Designing an antibody against a Rhizobium DUF982 protein

The target, a DUF982 domain-containing protein from Rhizobium, or possibly one domain of it: MPELSPVPIKEISAQIHGVGGYKTVHTVADLAGILMSNNWPKKAGDPFFQRAIAACLTALEVQGQGEKARKAFVDAARKAGITVLPDDAVRH

The starting antibody Fv: VH: EVQLVESGGDLVKPGGSLKLSCAASGFTFSAYTMSWVRQTPDKRLEWVATISADASSTYYPDTVKGRFTISRDNAKNTLYLQMSSLKSEDTAMYYCTRPINLGSVNLGVFHYWGQGTSVTVSS VL: NIMMTQSPSSLAVSAGEKVTMNCKSSQSLFNSEKQMYKLAWYQQKPGQSPKLLIYWAAIRLSGVPDRFTGSGSGTDFTLTISSVQTEDLAVYYCHQLLRVDSTTFGGGTKLEIK

Modelled complex:
């Protein structure tokens, strides 16, 4: 058993590869991967990024609270200008 | 619960050798980089050695390089520090430490610490 | 080797006061690949092992009270305790981990409560 178990979340697609470039993920471990990736625009000095990382770590350590980590991720993505679906879907 | 328990500290003479052990439990030991950090009598902290999860890489500061060898037995969940050519400046409390992993990514800080094992090098 | 200098070496304050302690590195701790500062803060209470408080300069570990704040950039970093509690009596260490093969600690700041 080489890694910590992923923690499931409601599906989310984050626009990290430019226009139409979404990555769809289902676990807190995958959210952490996106936050840590070179595609994340601004990390140092961003309290939303800091809270998202901390929430992901907590969820992985307690093997739960995936939806709290997902919410913190959505907040960080919005601050960073990254569109997330379905959360940012426009109603019309 | 993560537990790290060091053992093997002793009083030794300069030039002597000593092998420290750290028994790990409460986590998947083989997934983690592990480190030794020591605290000298004046309370300064000094990193001593790091070993990768699969033991393929080891790292040491110049102060101990060539004299200390970090190793691990993943089947026994045990980390080791073989010390040789001991000097009085090696006198310290030796701690076993485990980093934060965020998913599969090692963040490199010293998250969990054992209680330490005391090494005294004195004539 | 990256030298880490902490100041002050010790201080004493009354409970409820704000405390700021400083950590300065001899070179920038910014990791361009990860886009963050590789700086951590540890607390060591009398008779105990060190305890991680803050990593990546500003991220509090779960369970660390929000009165503890890490900040700074480049070579200059601070740990602030907004309202010191009696249980905060400890030595505080900063720690740079820019590279896996050369990680160093500051000399510590001893905090006493009057």
């Amino acid at each position: 058993m080489p890694e910590l178990s992923p923690v499931p979340i409601k599906e989310i697609s984050a626009q990290i590869h430019g226009v139409g470039g979404y990555k769809t993920v289902h676990t807190v471990a995958d959210l952490a991967g996106i936050l840590m990736s070179n595609n994340w625009p601004k990390k140092a000095g961003d309290p939303f990024f800091q809270r998202a990382i901390a929430a992901c770590l907590t969820a992985l350590e307690v093997q739960g609270q995936g939806e709290k980590a997902r919410k913190a991720f959505v907040d960080a993505a919005r601050k960073a200008g990254i569109t997330v679906l379905p959360d940012d879907a426009v109603r019309h | 619960e993560v537990q790290l328990v060091e053992s093997g500290g002793d009083l030794v003479k300069p030039g002597g050798s000593l092998k420290l052990s750290c028994a790990a439990s409460g986590f998947t030991f083989s997934a983690y980089t592990m480190s030794w950090v020591r605290q000298t009598p004046d309370k300064r902290l000094e990193w001593v050695a790091t070993i990768s999860a699969d033991a393929s890489s080891t790292y040491y500061p110049d102060t101990v390089k060539g004299r200390f060898t970090i190793s691990r037995d993943n089947a026994k969940n045990t980390l080791y520090l073989q010390m040789s050519s001991l000097k009085s400046e090696d006198t310290a409390m030796y701690y076993c430490t485990r980093p934060i992993n965020l998913g599969s990514v090692n963040l490199g800080v010293f998250h969990y610490w054992g209680q330490g094992t005391s090494v005294t090098v004195s004539s | 080797n990256i030298m880490m200098t902490q100041s002050p070496s010790s201080l004493a304050v009354s409970a409820g006061e704000k405390v700021t302690m400083n950590c300065k590195s001899s070179q920038s701790l910014f990791n361009s690949e990860k886009q963050m500062y590789k700086l951590a803060w540890y607390q060591q209470k009398p008779g105990q092992s060190p305890k991680l408080l803050i990593y990546w300069a500003a991220i509090r570990l779960s369970g660390v009270p929000d009165r503890f704040t890490g900040s700074g950039s480049g070579t200059d970093f601070t740990l602030t305790i907004s309202s010191v509690q009696t249980e905060d009596l400890a030595v505080y260490y900063c720690h740079q981990l820019l590279r896996v093969d050369s990680t160093t600690f500051g000399g510590g700041t001893k905090l006493e409560i009057k």

The site spans target helices, including A32, M36, F49, Q50, I53, L57 and E61, and loops, including P2, L4, N38, W40, K43 and A44. Antibody residues are marked HC (heavy chain) or LC (light chain), with sequential numbering along each chain. Each design is compared with the parent sequence, the best one so far. All structures and outcomes are model predictions, so experiments might show something different.

1. Could HC N101F and HC G103P give the binder a tighter hold on the target? Result: No, a far looser hold is predicted. In the parent, these CDR-H3 residues only graze the target, HC N101 at L4 and L57, and HC G103 at L60. The variant cannot be placed reliably. A bulky ring and a rigid proline may distort the loop around HC L102, which lies between them.

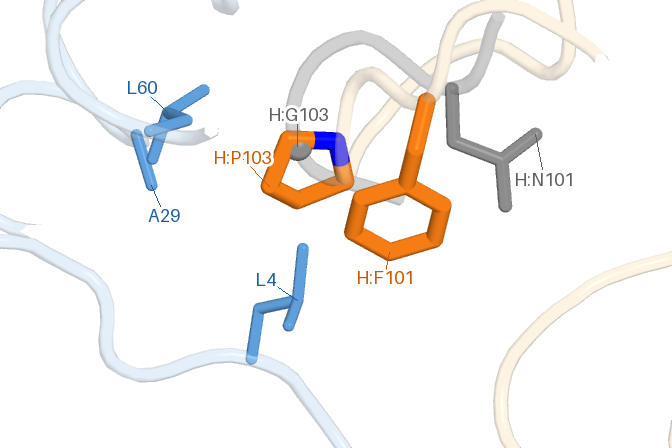
HC N101F and HC G103P near target L4, A29 and L60, with old side chains gray, new ones orange and target residues blue. Each close-up shows one of several predicted models, with close polar atoms joined by dashes; the description keeps to bonds found in a majority of the models.

2. Would you expect HC L107P and LC I59W to destabilise the complex? Result: Yes, it is likely much less stable. LC I59 in CDR-L2 originally rests against target Q50, I53 and A54, while HC L107 brushes target M36. No dependable binding arrangement emerges for the variant. Tryptophan may be too large for that helix face, or proline may bend CDR-H3 unfavorably.

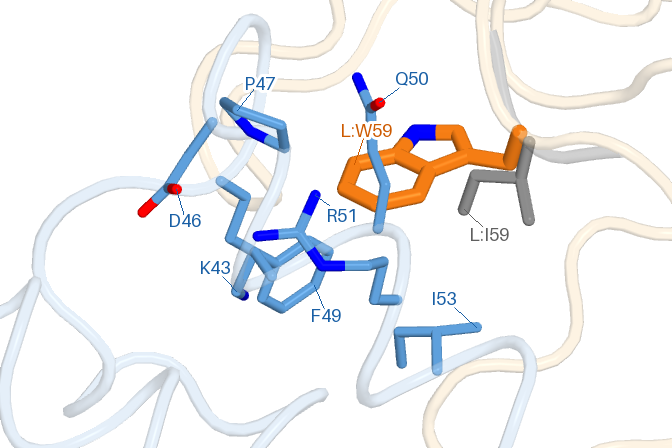
LC I59W, overlaid on the parent's pose, with target residues including F49, Q50 and I53.

3. If LC A58S and LC I59V went into the binder, would the complex be more or less stable? Result: Less stable, the model predicts. LC S58 turns a faint contact with target Q50 into a hydrogen bond, and LC S62 gains one to target T58. However, the shorter LC V59 keeps only Q50, losing I53 and A54. The new polar bonds apparently do not repay the lost hydrophobic packing.

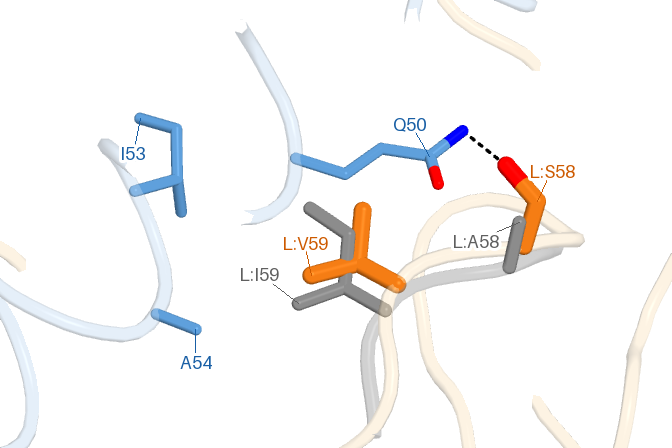
LC A58S and LC I59V beside target Q50, I53 and A54.

4. Do HC Y32K and HC I100L compromise binding relative to the parent sequence? Result: Yes, predicted binding is weaker. Lysine at HC 32 in CDR-H1 gives up the tyrosine's light touch on target L4. Leucine at HC 100 in CDR-H3 meets target L57, as isoleucine does. These small differences do not clearly explain the decline.

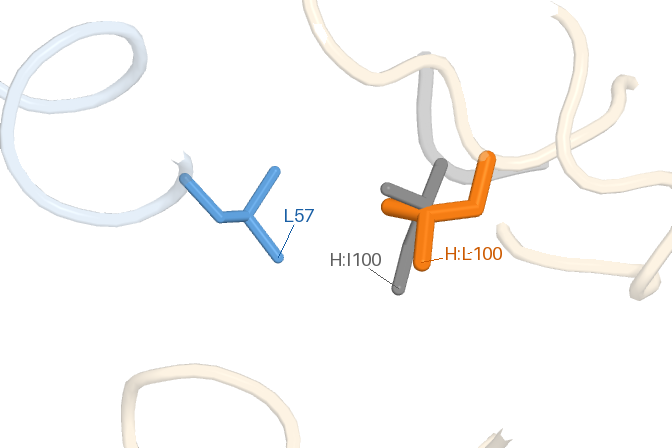
HC I100L next to target L57.

5. Could HC I100F and LC Y37M tighten the binder's hold? Result: No, the modelled hold is much looser. The parent sets HC I100 against target L57, and LC Y37 of CDR-L1 against target A44. With both replaced, the binding position becomes uncertain. The new residues are both hydrophobic, so shape may matter at one or both positions.

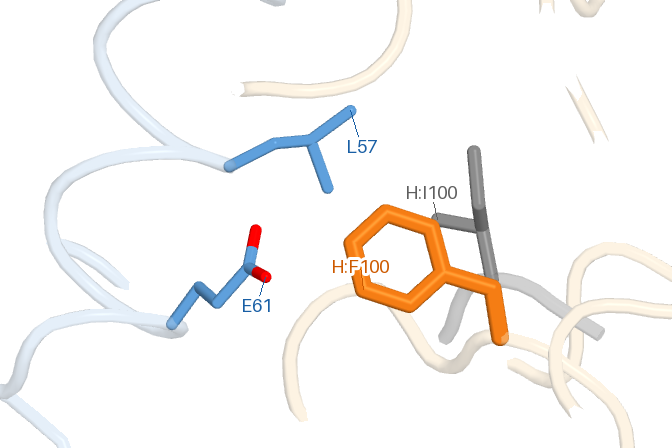
HC I100F with target L57 and E61.

6. Would you expect HC P99Q and LC N31D to destabilise the complex? Result: No, it is likely stabilised. Neither position, in CDR-H3 and CDR-L1 respectively, keeps a consistent contact with the target before or after, so contacts do not explain the gain. An indirect effect on loop shape or charge is possible. Both changes enter the parent sequence.

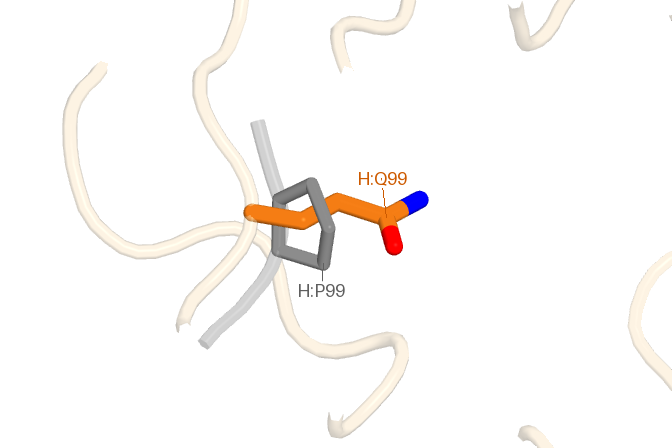
HC P99Q, with no target residue near enough to be drawn.

7. With HC L102T and LC Y55H, would the complex be more or less stable? Result: Far less stable, by prediction. HC L102 nestles among target A32, M36, I53, C56 and L57, and the framework residue LC Y55 covers I53 and L57. The variant has no trustworthy placement. Smaller, more polar side chains probably suit this hydrophobic patch poorly.

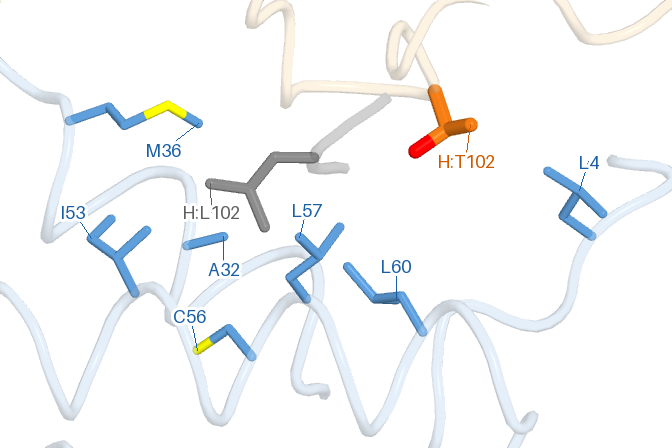
HC L102T, overlaid on the parent's pose, with target residues including A32, M36, I53, C56 and L57.

8. Do HC Y32R and HC Y112K compromise binding relative to the parent sequence? Result: No, predicted binding roughly matches it. HC 32 trades packing against target L4 for a salt bridge with E61, and HC A31 picks up target E3. Meanwhile, HC 112 in CDR-H3 loses its slight contact with E61, and LC K34 loses a backbone hydrogen bond to target K43. Gains and losses seem to cancel, and the parent stays.

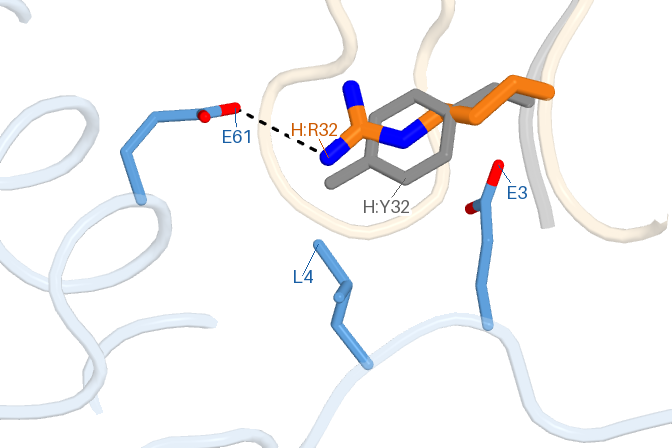
HC Y32R with target E3, L4 and E61.

9. Could HC L102T and LC E33R give a tighter hold? Result: No, a far looser one is predicted. LC E33 in CDR-L1 only skims target N38 and K43, whereas HC L102 fills the hydrophobic patch. The model finds no convincing complex. HC L102T is shared with design 7 and is the likeliest cause, though it is never tested alone, and LC R33 might also repel K43.

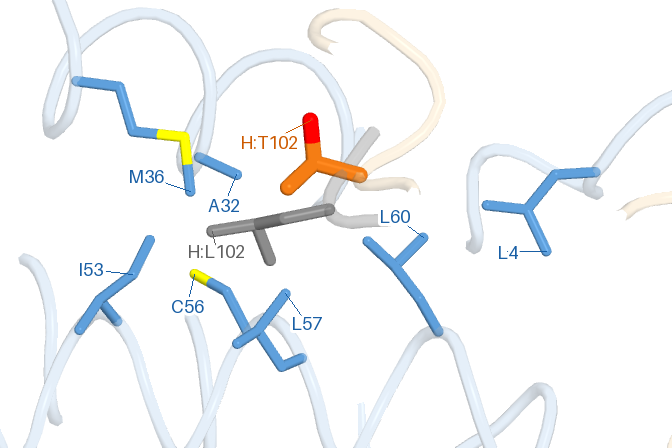
HC L102T amid target residues including A32, M36, I53, C56 and L57.

10. Would you expect HC V105I and LC M36L to destabilise the complex? Result: No, it is likely more stable. HC I105 in CDR-H3 keeps valine's contact with target M36. In CDR-L1, LC L36 retains target K43 and F49 and exchanges A44 for target M36. HC L107 now reaches target L57, although HC L102 leaves target M36, and LC K34 and LC Q35 loosen from K43. Better hydrophobic fit around the target's methionine may outweigh those losses. Both changes are carried forward.

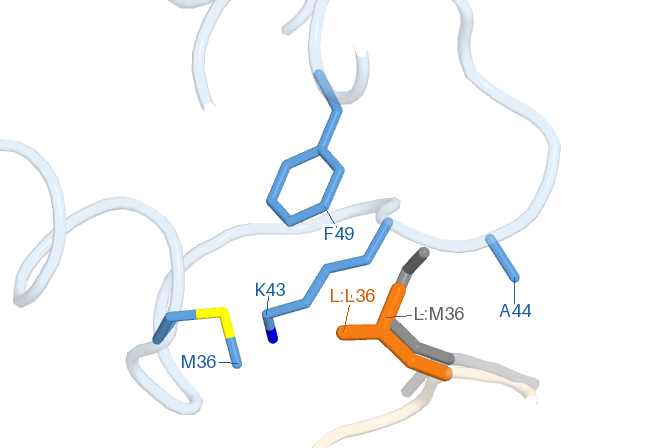
LC M36L with target M36, K43, A44 and F49.

11. If HC N101M and HC H111D went in, would the complex be more or less stable? Result: Less stable in the model. HC M101 stays marginal, grazing target L4 as well as L57. In CDR-H3, HC D111 puts a negative charge close to target E61, which histidine merely brushes, and repulsion is plausible. LC Q35 gains a backbone hydrogen bond with target A44, but HC L107 loses L57 and LC I59 loses A54.

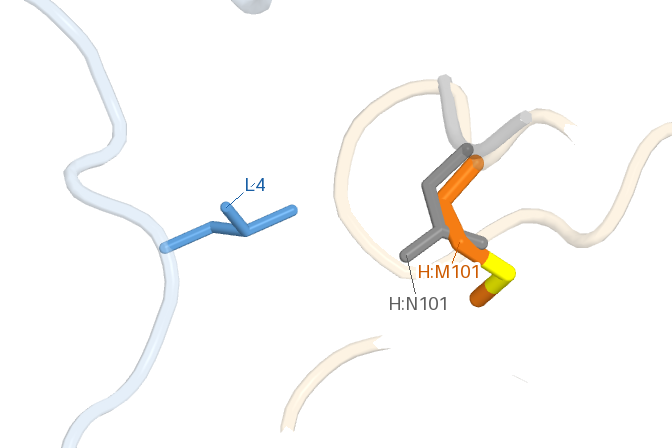
HC N101M near target L4.

12. Do HC Y112R and LC Q35S compromise binding relative to the parent sequence? Result: Yes, predicted binding is far weaker. HC R112 turns a slight contact with target E61 into a salt bridge. LC S35 in CDR-L1 rests against target K43, where glutamine only skims K43 and A44. HC L107 slips off target L57, but the contacts do not account for so large a drop.

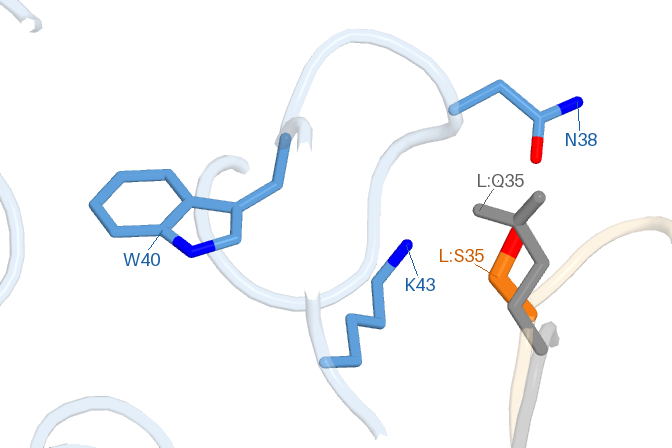
LC Q35S with target N38, W40 and K43.

13. Could LC Y37N and LC L61V give a tighter hold? Result: No, the computed hold is looser. Asparagine hardly reaches target A44, which the tyrosine ring covers, and valine in CDR-L2 loses leucine's faint contact with target L57. HC L107 also leaves L57. LC Q35 gains packing with target K43 and a backbone hydrogen bond with A44, which seems not to compensate for the shorter side chains.

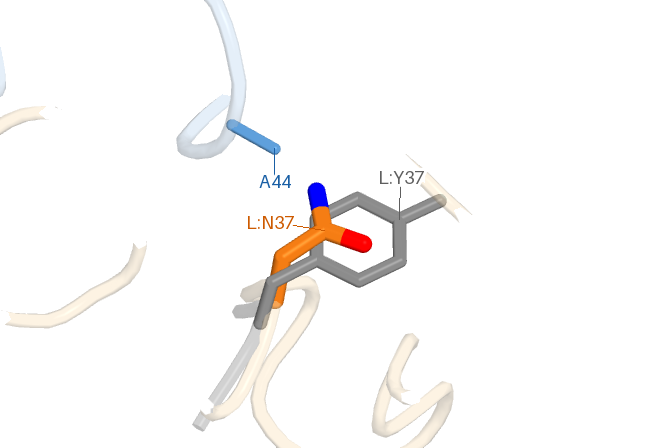
LC Y37N beside target A44.

14. Would you expect LC Y37V and LC Y55W to destabilise the complex? Result: Yes, it is likely destabilised. LC V37 makes only slight contact with target A44, while LC W55 keeps the tyrosine's partners, I53 and L57. HC N101 gains target L4, and LC Q35 engages K43 and A44 as in design 13. However, HC L102 loses target A32 and C56, and HC L107 loses L57. The larger ring may nudge CDR-H3 out of its seat.

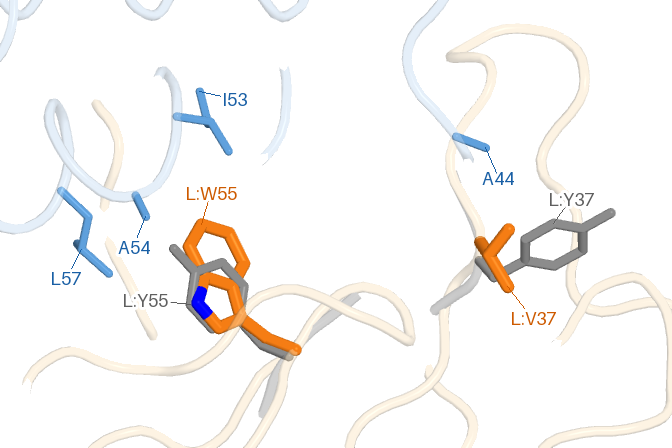
LC Y37V and LC Y55W with target A44, I53, A54 and L57.

15. With LC Q35R and LC L61I, would the complex be more or less stable? Result: More stable, the model predicts. Where glutamine only skims target K43 and A44, LC R35 lies along K43 and hydrogen-bonds to the backbone of target N38, W40 and P41. Those bonds probably outweigh its nearness to the positive charge of K43. LC I61 grazes target L57 just as leucine does, so the arginine is the likelier contributor, though it is not tested alone. Both changes are kept.

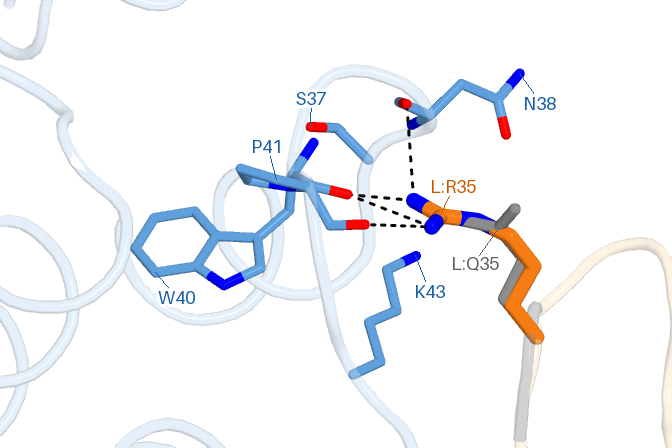
LC Q35R with target S37, N38, W40, P41 and K43.

Design 15 is the best overall, with a confidently modelled interface and far better predicted binding than the start. It carries HC P99Q and V105I, and LC N31D, Q35R, M36L and L61I.

Its sequence: VH: EVQLVESGGDLVKPGGSLKLSCAASGFTFSAYTMSWVRQTPDKRLEWVATISADASSTYYPDTVKGRFTISRDNAKNTLYLQMSSLKSEDTAMYYCTRQINLGSINLGVFHYWGQGTSVTVSS VL: NIMMTQSPSSLAVSAGEKVTMNCKSSQSLFDSEKRLYKLAWYQQKPGQSPKLLIYWAAIRISGVPDRFTGSGSGTDFTLTISSVQTEDLAVYYCHQLLRVDSTTFGGGTKLEIK

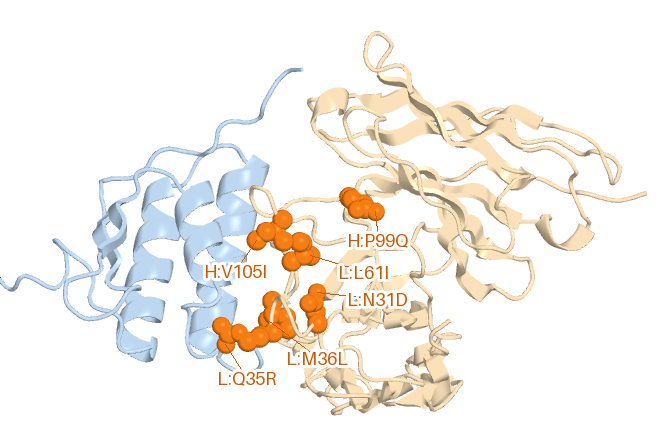
The final complex, with the target pale blue, the binder pale orange and side chains that differ from the start as orange spheres.

What does this target want from a binder? The predictions favor close hydrophobic cover of its helices. Leucine at HC 102 sits among target A32, I53, C56 and L57, with HC I100 and HC L107 also on L57, and HC I105 and LC L36 on target M36. Aromatic LC Y55 and LC W56 meet I53, and LC I59 spans Q50, I53 and A54. At the target's N38 to A44 loop, the predictions favor a long hydrogen-bond donor, arginine, at LC 35 and tyrosine at LC 37. HC R98 supplies a salt bridge to target E61, though designs adding another bring no predicted gain.

Because changes come in pairs, individual blame is uncertain. Still, the predictions disfavor a small polar residue at HC 102, resizing LC 55 or LC 59, replacing HC I100 or LC Y37, proline at HC 103 or HC 107, and a negative charge beside target E61.